User: The target is a bacterial DUF1330 domain-containing protein.

Target sequence: MSVLVLVQGNPKPDKAEILQQYQQVARAVIGKHGGQPVARGSGIGSLHGAHKWQVGIVIRFPDEASVRAWYADPDYQKVLPLRDQAYGEGELEITMFQE

Starting minibinder: SNVEGMSAEEIARAASEIEAEIEEMLAEGDPFDPRADELVDLALKLFHHKNVSPETKRHLPALLYILAIDYGPV

Predicted complex (target, then binder):
């Protein structure tokens, strides 16, 4: 059963190079584990709740095991410090949903 | 792409061409446009190039940011 990963984030504009370094690795590892982006959009405001997300992305994976293999992949784990620099505390959420 | 021998003026022109390509991609509205990866790769090479002018080095991060938020994976 496919799993949808929802990404909501507010990347820092002054960290563009660091964000790209993170994203190049993230893209490669997501692809390695069968993740395929299926939707994305730019934030246009909030109807309810405290967060105003700038980026929303939906990625489909073959199953939950594939999502967890991506997240645990040593190559991905190595770039998490770059991710933390590109996003502030509480400015990135990555959640899974059974399709 | 090999950018090794580019002058500061050639790098600035290439950065302007990247910007124009991004504007065209945004107007077309395909969030999965395959050109994005190539433009990221080129923009990073220009940003780190020994001959990049200070003005171009200040401009390229804005292009990289747009590419990240409109076309990046996470």

Model: All structures and binding effects discussed here come from computation, not measurement.

User: What does Y65R/D70N/V74W do to the binder?

Model: It ranks lower than the starting design, which remains the reference. Originally, binder Tyr65 lies against the target's Pro11 to Pro13 loop, Asp70 hydrogen-bonds to target Arg40 and Ser42, and Val74 touches target Val7 and Tyr22. The candidate cannot be placed reliably, so its contacts are unknown, and no single substitution can be blamed.

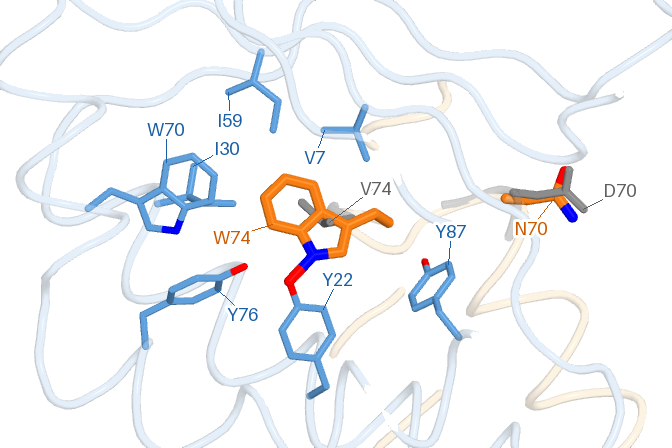
V74W and D70N, with old side chains gray, new ones orange, and target residues including Val7, Tyr22 and Trp70 blue. In every panel, a dashed line is a polar contact in that particular model; only those that persist from model to model count as bonds in the text.

User: And V74N alone?

Model: The modelled interaction gets weaker. The binder's terminal valine offers a nonpolar surface to target Val7 and Tyr22. No dependable structure emerges with asparagine, but its polar amide probably suits those hydrophobic neighbours poorly.

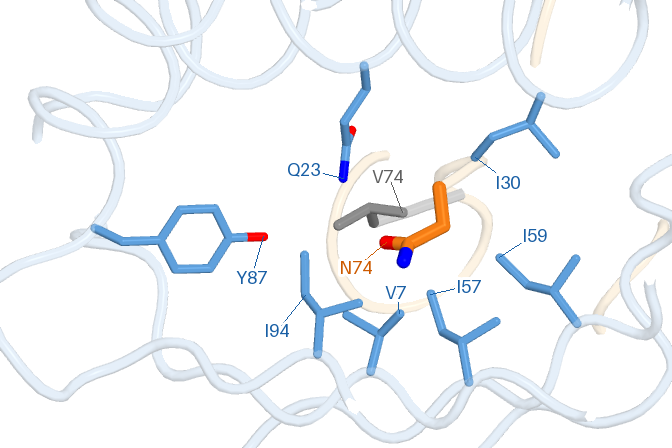
V74N among target Val7, Ile57, Tyr87 and Ile94.

User: How about F32Y, in a binder loop?

Model: It comes out behind in the prediction. Binder Phe32 rests along the target strand from Pro37 to Arg40. Tyrosine adds only a hydroxyl, which may be hard to accommodate there, though the new arrangement is too uncertain to show why.

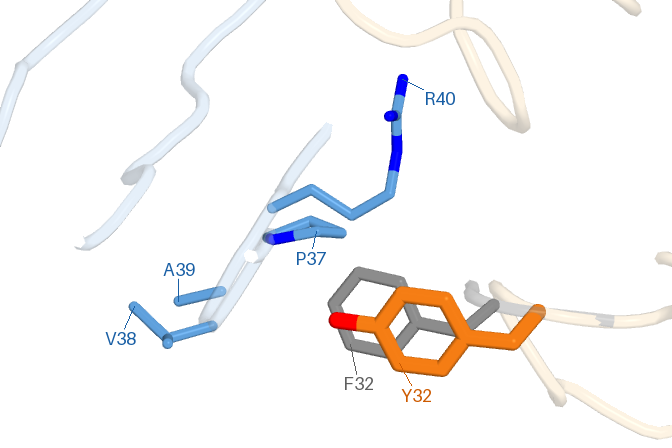
F32Y beside target Pro37, Val38, Ala39 and Arg40.

User: What about F32Y/V40H/A68Q?

Model: This ranks lower too, with no trustworthy placement. Besides repeating F32Y, it puts larger, more polar groups at binder Val40, which meets target Gln20 and Gln24, and binder Ala68, which meets target Leu19. Crowding is plausible, but the effects cannot be separated.

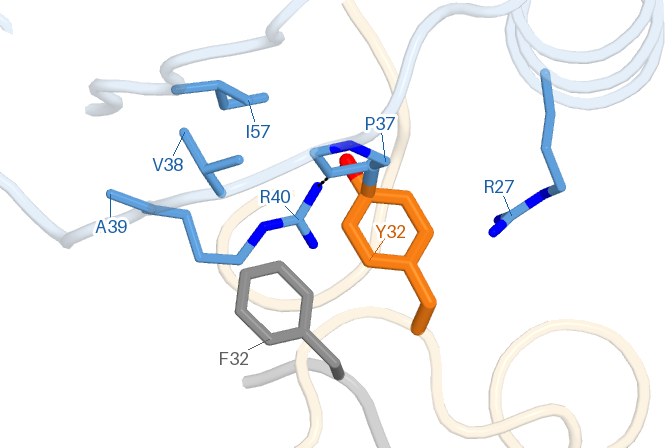
F32Y with target Arg27, Pro37 to Arg40, and Ile57.

User: What happens with Y65P in the third helix?

Model: It is predicted to diminish binding. Binder Tyr65 covers target Pro11, Lys12, Pro13 and Ala16, and hydrogen-bonds to Gln54 and the Pro11 backbone. The new complex is unresolved, but proline lacks a backbone NH and probably distorts the helix.

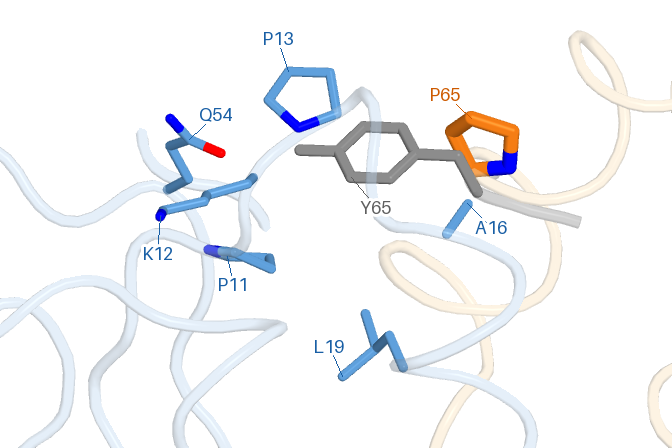
Y65P near target Pro11, Pro13, Ala16 and Gln54.

User: And G72A?

Model: The candidate ranks lower. Gly72, in the binder's tail, hydrogen-bonds through its backbone to target Arg40. Alanine gives no reliable geometry; the tail may need glycine's small size or backbone freedom.

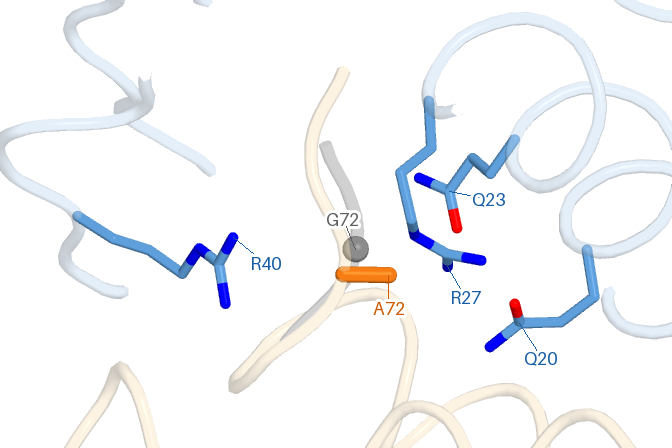
G72A with target Gln20, Gln23, Arg27 and Arg40.

User: What does P73W do?

Model: It is predicted to boost binding and becomes the reference. Binder Pro73 touches target Gln23 and Arg27, whereas tryptophan spans Arg27, Ile30 and Pro37. Binder Val74 also gains contact with target Ile30. The broad ring likely covers nonpolar surface that proline cannot reach.

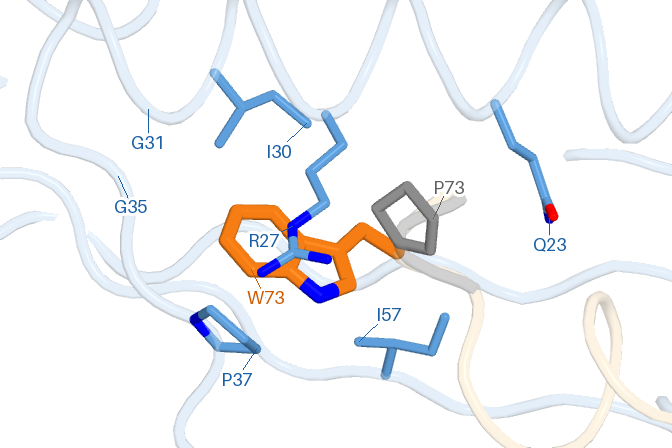
P73W beside target Gln23, Arg27, Ile30 and Pro37.

User: How does A68Y/G72Q fare on that background?

Model: It falls far behind in the prediction, without a credible bound arrangement. Binder Ala68 sits against target Leu19, and binder Gly72 bonds to target Arg40. Enlarging both may obstruct a close approach, though neither substitution is isolated.

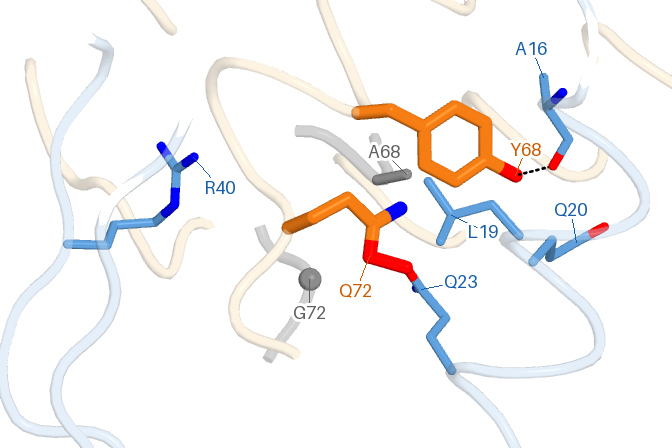
A68Y and G72Q near target Leu19, Gln20, Gln23 and Arg40.

User: And V40I/H59R/A68G?

Model: The modelled interaction gets much weaker, and the new contacts are uncertain. In the reference, binder Val40 meets target Gln20, Ala68 meets target Leu19, and His59 has no stable partner. Glycine removes alanine's methyl and may loosen the helix, but the other substitutions could also contribute.

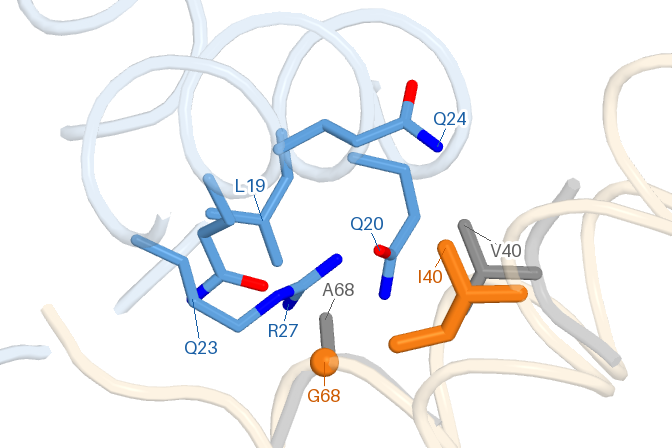
A68G and V40I with target Leu19, Gln20 and Gln24.

User: What about P61N in the third helix?

Model: It ranks higher and joins P73W in the reference. Binder Pro61 only grazes target Ala16. Asparagine hydrogen-bonds to the backbone of target Pro13 and Ala16 and touches Asp14, while binder Leu64 gains contact with Ala16. The amide seems well suited to this exposed stretch of target backbone.

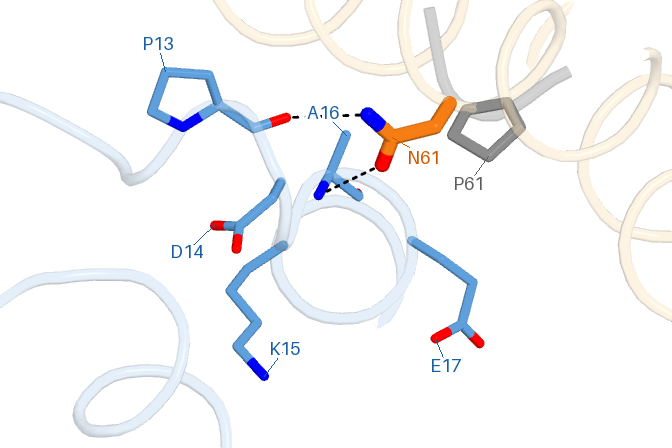
P61N alongside target Pro13, Asp14 and Ala16.

User: What follows from H48N in the second helix?

Model: Predicted binding is about the same, so the reference keeps His48. Asparagine preserves the hydrogen bond to target Glu17 but loses histidine's packing there, and binder Leu64 and Tyr65 lose contact with target Ala16. A smaller hydrogen-bonding group appears sufficient.

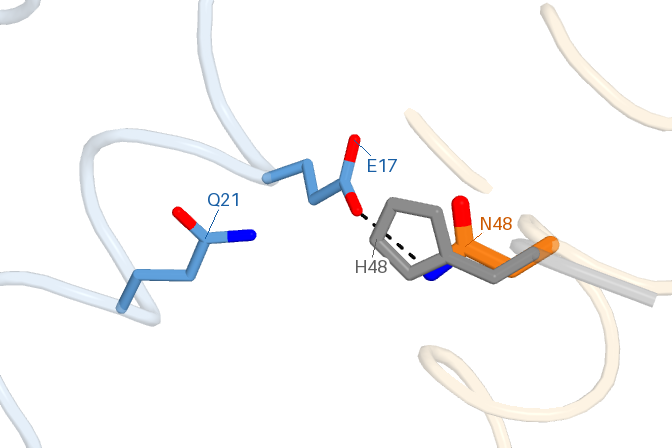
H48N with target Glu17 and Gln21.

User: And F47W/H48D/Y71K?

Model: It ranks far lower. Binder Trp47 still rests on target Glu17, and Lys71, like the tyrosine, only brushes target Arg40. Binder Asp48, however, loses the hydrogen bond to Glu17, plausibly because the carboxylates repel. Binder Val74 also leaves target Val7 and Tyr22, so the damage may have several sources.

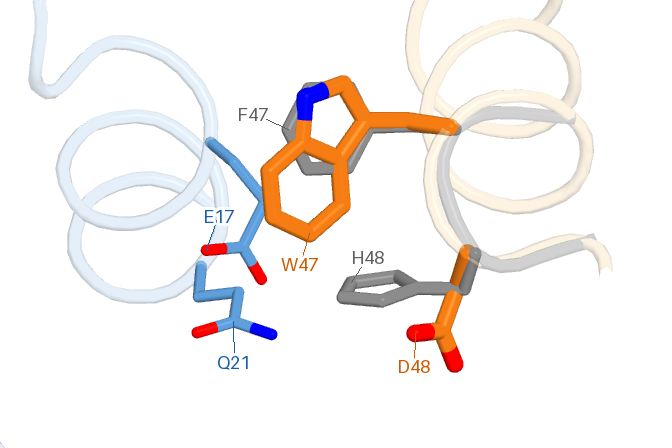
F47W and H48D near target Glu17 and Gln21.

User: How does D37R compare?

Model: It comes out roughly level and is not kept. Asp37, in the binder's second helix, forms a salt bridge with target Arg27; arginine instead lies against that residue, bringing like charges together. These contacts do not explain the unchanged ranking.

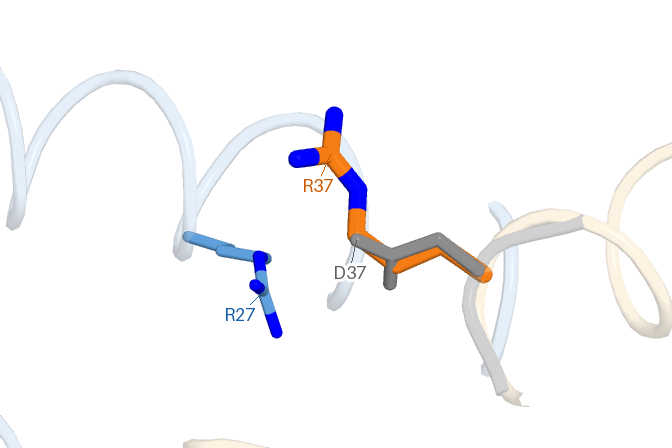
D37R beside target Arg27.

User: What about D41E/F47I/Y65K?

Model: This is predicted to diminish binding sharply, and no reliable complex emerges. In the reference, binder Asp41 hydrogen-bonds to target Gln24, Phe47 touches target Glu17, and Tyr65 covers the target loop around Lys12. A lysine might be unwelcome near that positive charge and its flanking prolines, but its share is unknown.

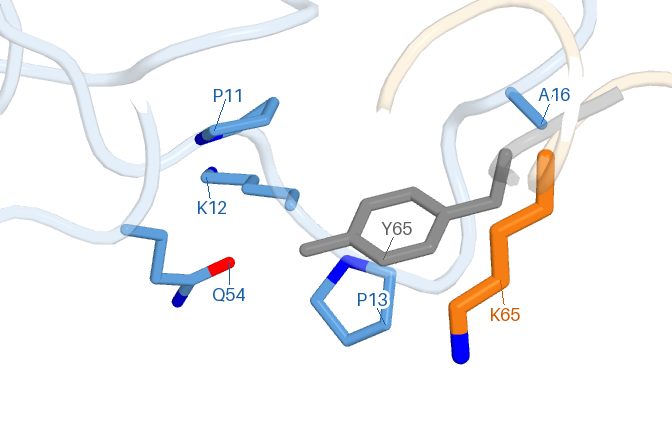
Y65K with target Pro11, Lys12, Pro13 and Gln54.

User: And P31N/F32A/L64M?

Model: The ranking hardly moves, and the reference stands. Binder Ala32 gives up phenylalanine's contacts with target Pro37 to Ala39, while Asn31 adds a backbone hydrogen bond to target Arg40. Binder Met64 keeps leucine's contacts with target Ala16, Glu17 and Gln20. Gains may offset losses, or the ring may be dispensable.

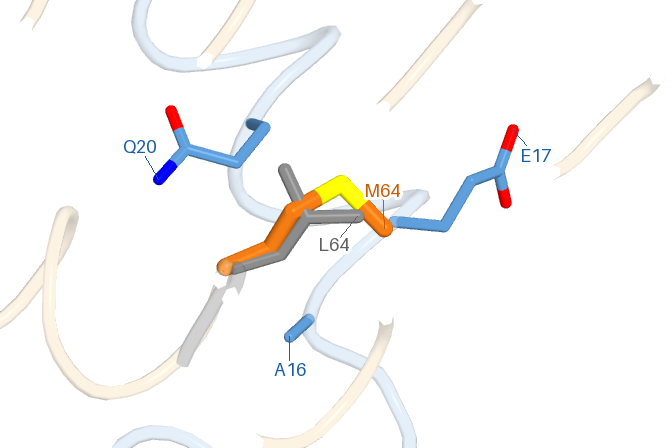
L64M against target Ala16, Glu17 and Gln20.

User: What does E38R/D70N do?

Model: It comes out ahead in the prediction, and both substitutions are carried forward. Binder position 38 has no lasting target contact before or after. Binder Asn70 only skims target Arg40 and Ser42, losing aspartate's hydrogen bonds, while the backbones of binder Pro31 and Tyr71 now bond to Arg40. Binder Tyr65 loses its bond to target Pro11 and its contact with Ala16. Rearrangement around Arg40 or the binder's reduced negative charge might help, but neither substitution can take the credit alone.

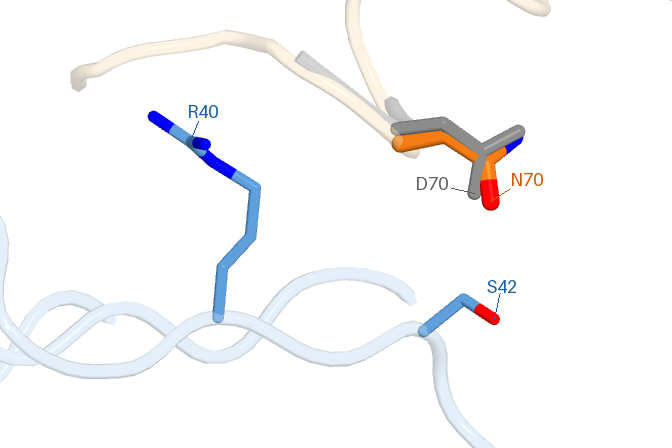
D70N beside target Arg40 and Ser42.

User: How about E19Q in the first helix?

Model: The modelled interaction is essentially unchanged, so binder Glu19 stays. Neither side chain makes a persistent target contact, which probably explains the indifference.

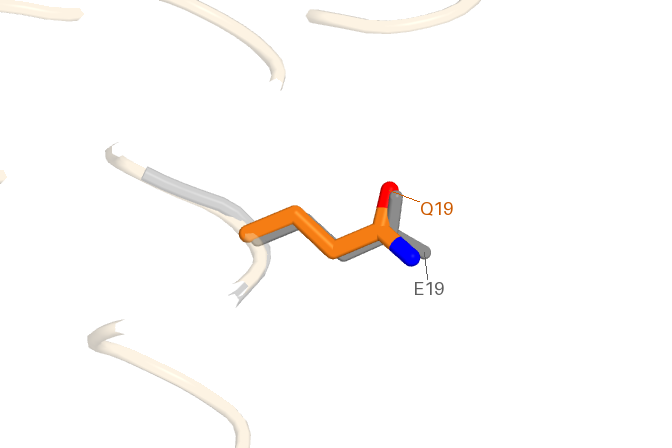
E19Q, with no target residue close enough to be drawn.

User: And D37W/F47K/G72W?

Model: It ranks far lower. Binder Trp37 trades the salt bridge with target Arg27 for packing, and Lys47 gains a salt bridge with target Glu17. Binder Trp72 keeps its backbone bond to target Arg40 and reaches residues including Val7, Ile57 and Tyr87. Meanwhile, binder Asn61 loses its bond to target Pro13, and binder Leu44 leaves target Gln20. The added bulk may shift the binder, making new contacts at the expense of established ones.

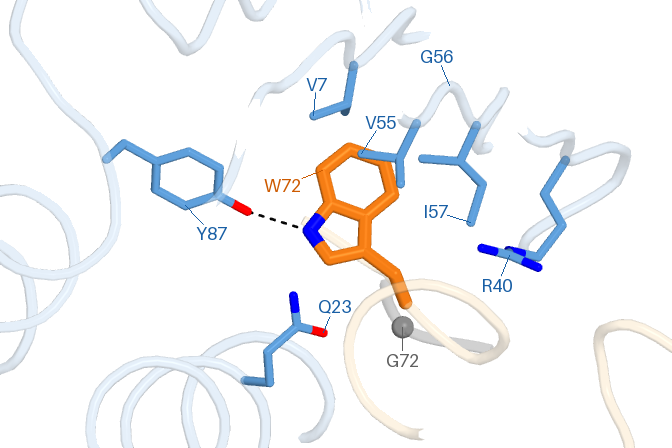
G72W among target Val7, Arg40, Val55, Ile57 and Tyr87.

User: What happens with L26K/Y65L/W73Y?

Model: The modelled interaction gets stronger, making this the reference. Binder Leu65 retains target Pro11 and Pro13 and exchanges Lys12 for Ala16. Binder Tyr73 keeps target Arg27 and Pro37 but loses Ile30, and binder Ile69 gains target Ser42 and Gln54. Binder position 26 has no regular partner either way. The smaller side chains may let the third helix settle better, though their contributions are not separated.

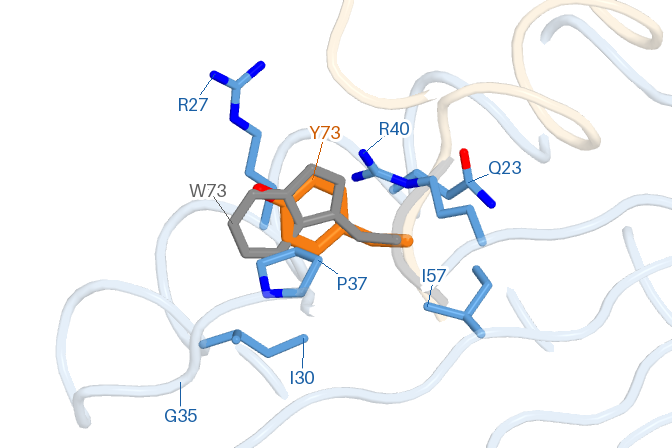
W73Y near target Arg27, Ile30 and Pro37.

User: Which design is best overall, and what does this target want?

Model: The best carries L26K/E38R/P61N/Y65L/D70N/P73Y relative to the start. It ranks far higher than the starting design, and its interface is predicted with confidence.

Final sequence: SNVEGMSAEEIARAASEIEAEIEEMKAEGDPFDPRADRLVDLALKLFHHKNVSPETKRHLNALLLILAINYGYV

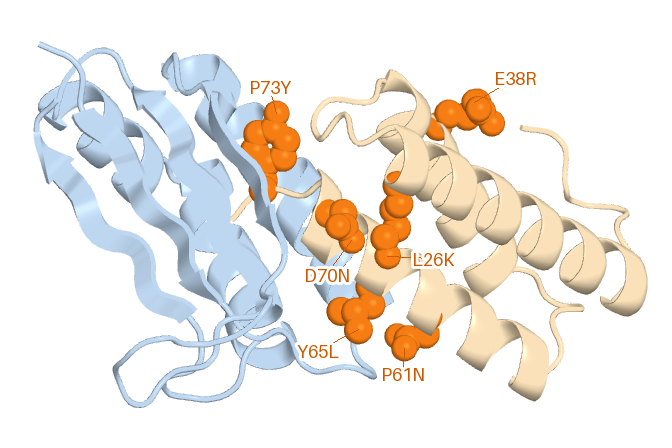
The whole final complex, with the target pale blue, the binder pale orange, and side chains that differ from the start as orange spheres.

The predictions favor a binder tail with glycine at 72, an aromatic ring at 73 against target Arg27 and Pro37, and a compact hydrophobic residue at 74, where valine meets target Val7, Tyr22, Trp70 and Ile94. Backbone groups at binder positions 31, 71 and 72 hold target Arg40.

In the binder's third helix, they favor asparagine at 61 to hydrogen-bond with the target backbone, nonpolar side chains at 64, 65 and 69, and alanine at 68 against target Leu19, although 68 changes only in combinations. The second helix lines target Glu17, Gln20, Gln24 and Arg27, with histidine or asparagine at binder position 48 bonding to Glu17. P61N and P73W are the only gains traced to single substitutions.

The predictions argue against proline at binder position 65, enlarging Gly72, asparagine at 74 and tyrosine at 32. Evidence against a positive charge at 65 or aspartate at 48 comes only from combined substitutions. The salt bridge from binder Asp37 appears optional, and extra contacts from bulky side chains do not by themselves mean stronger predicted binding.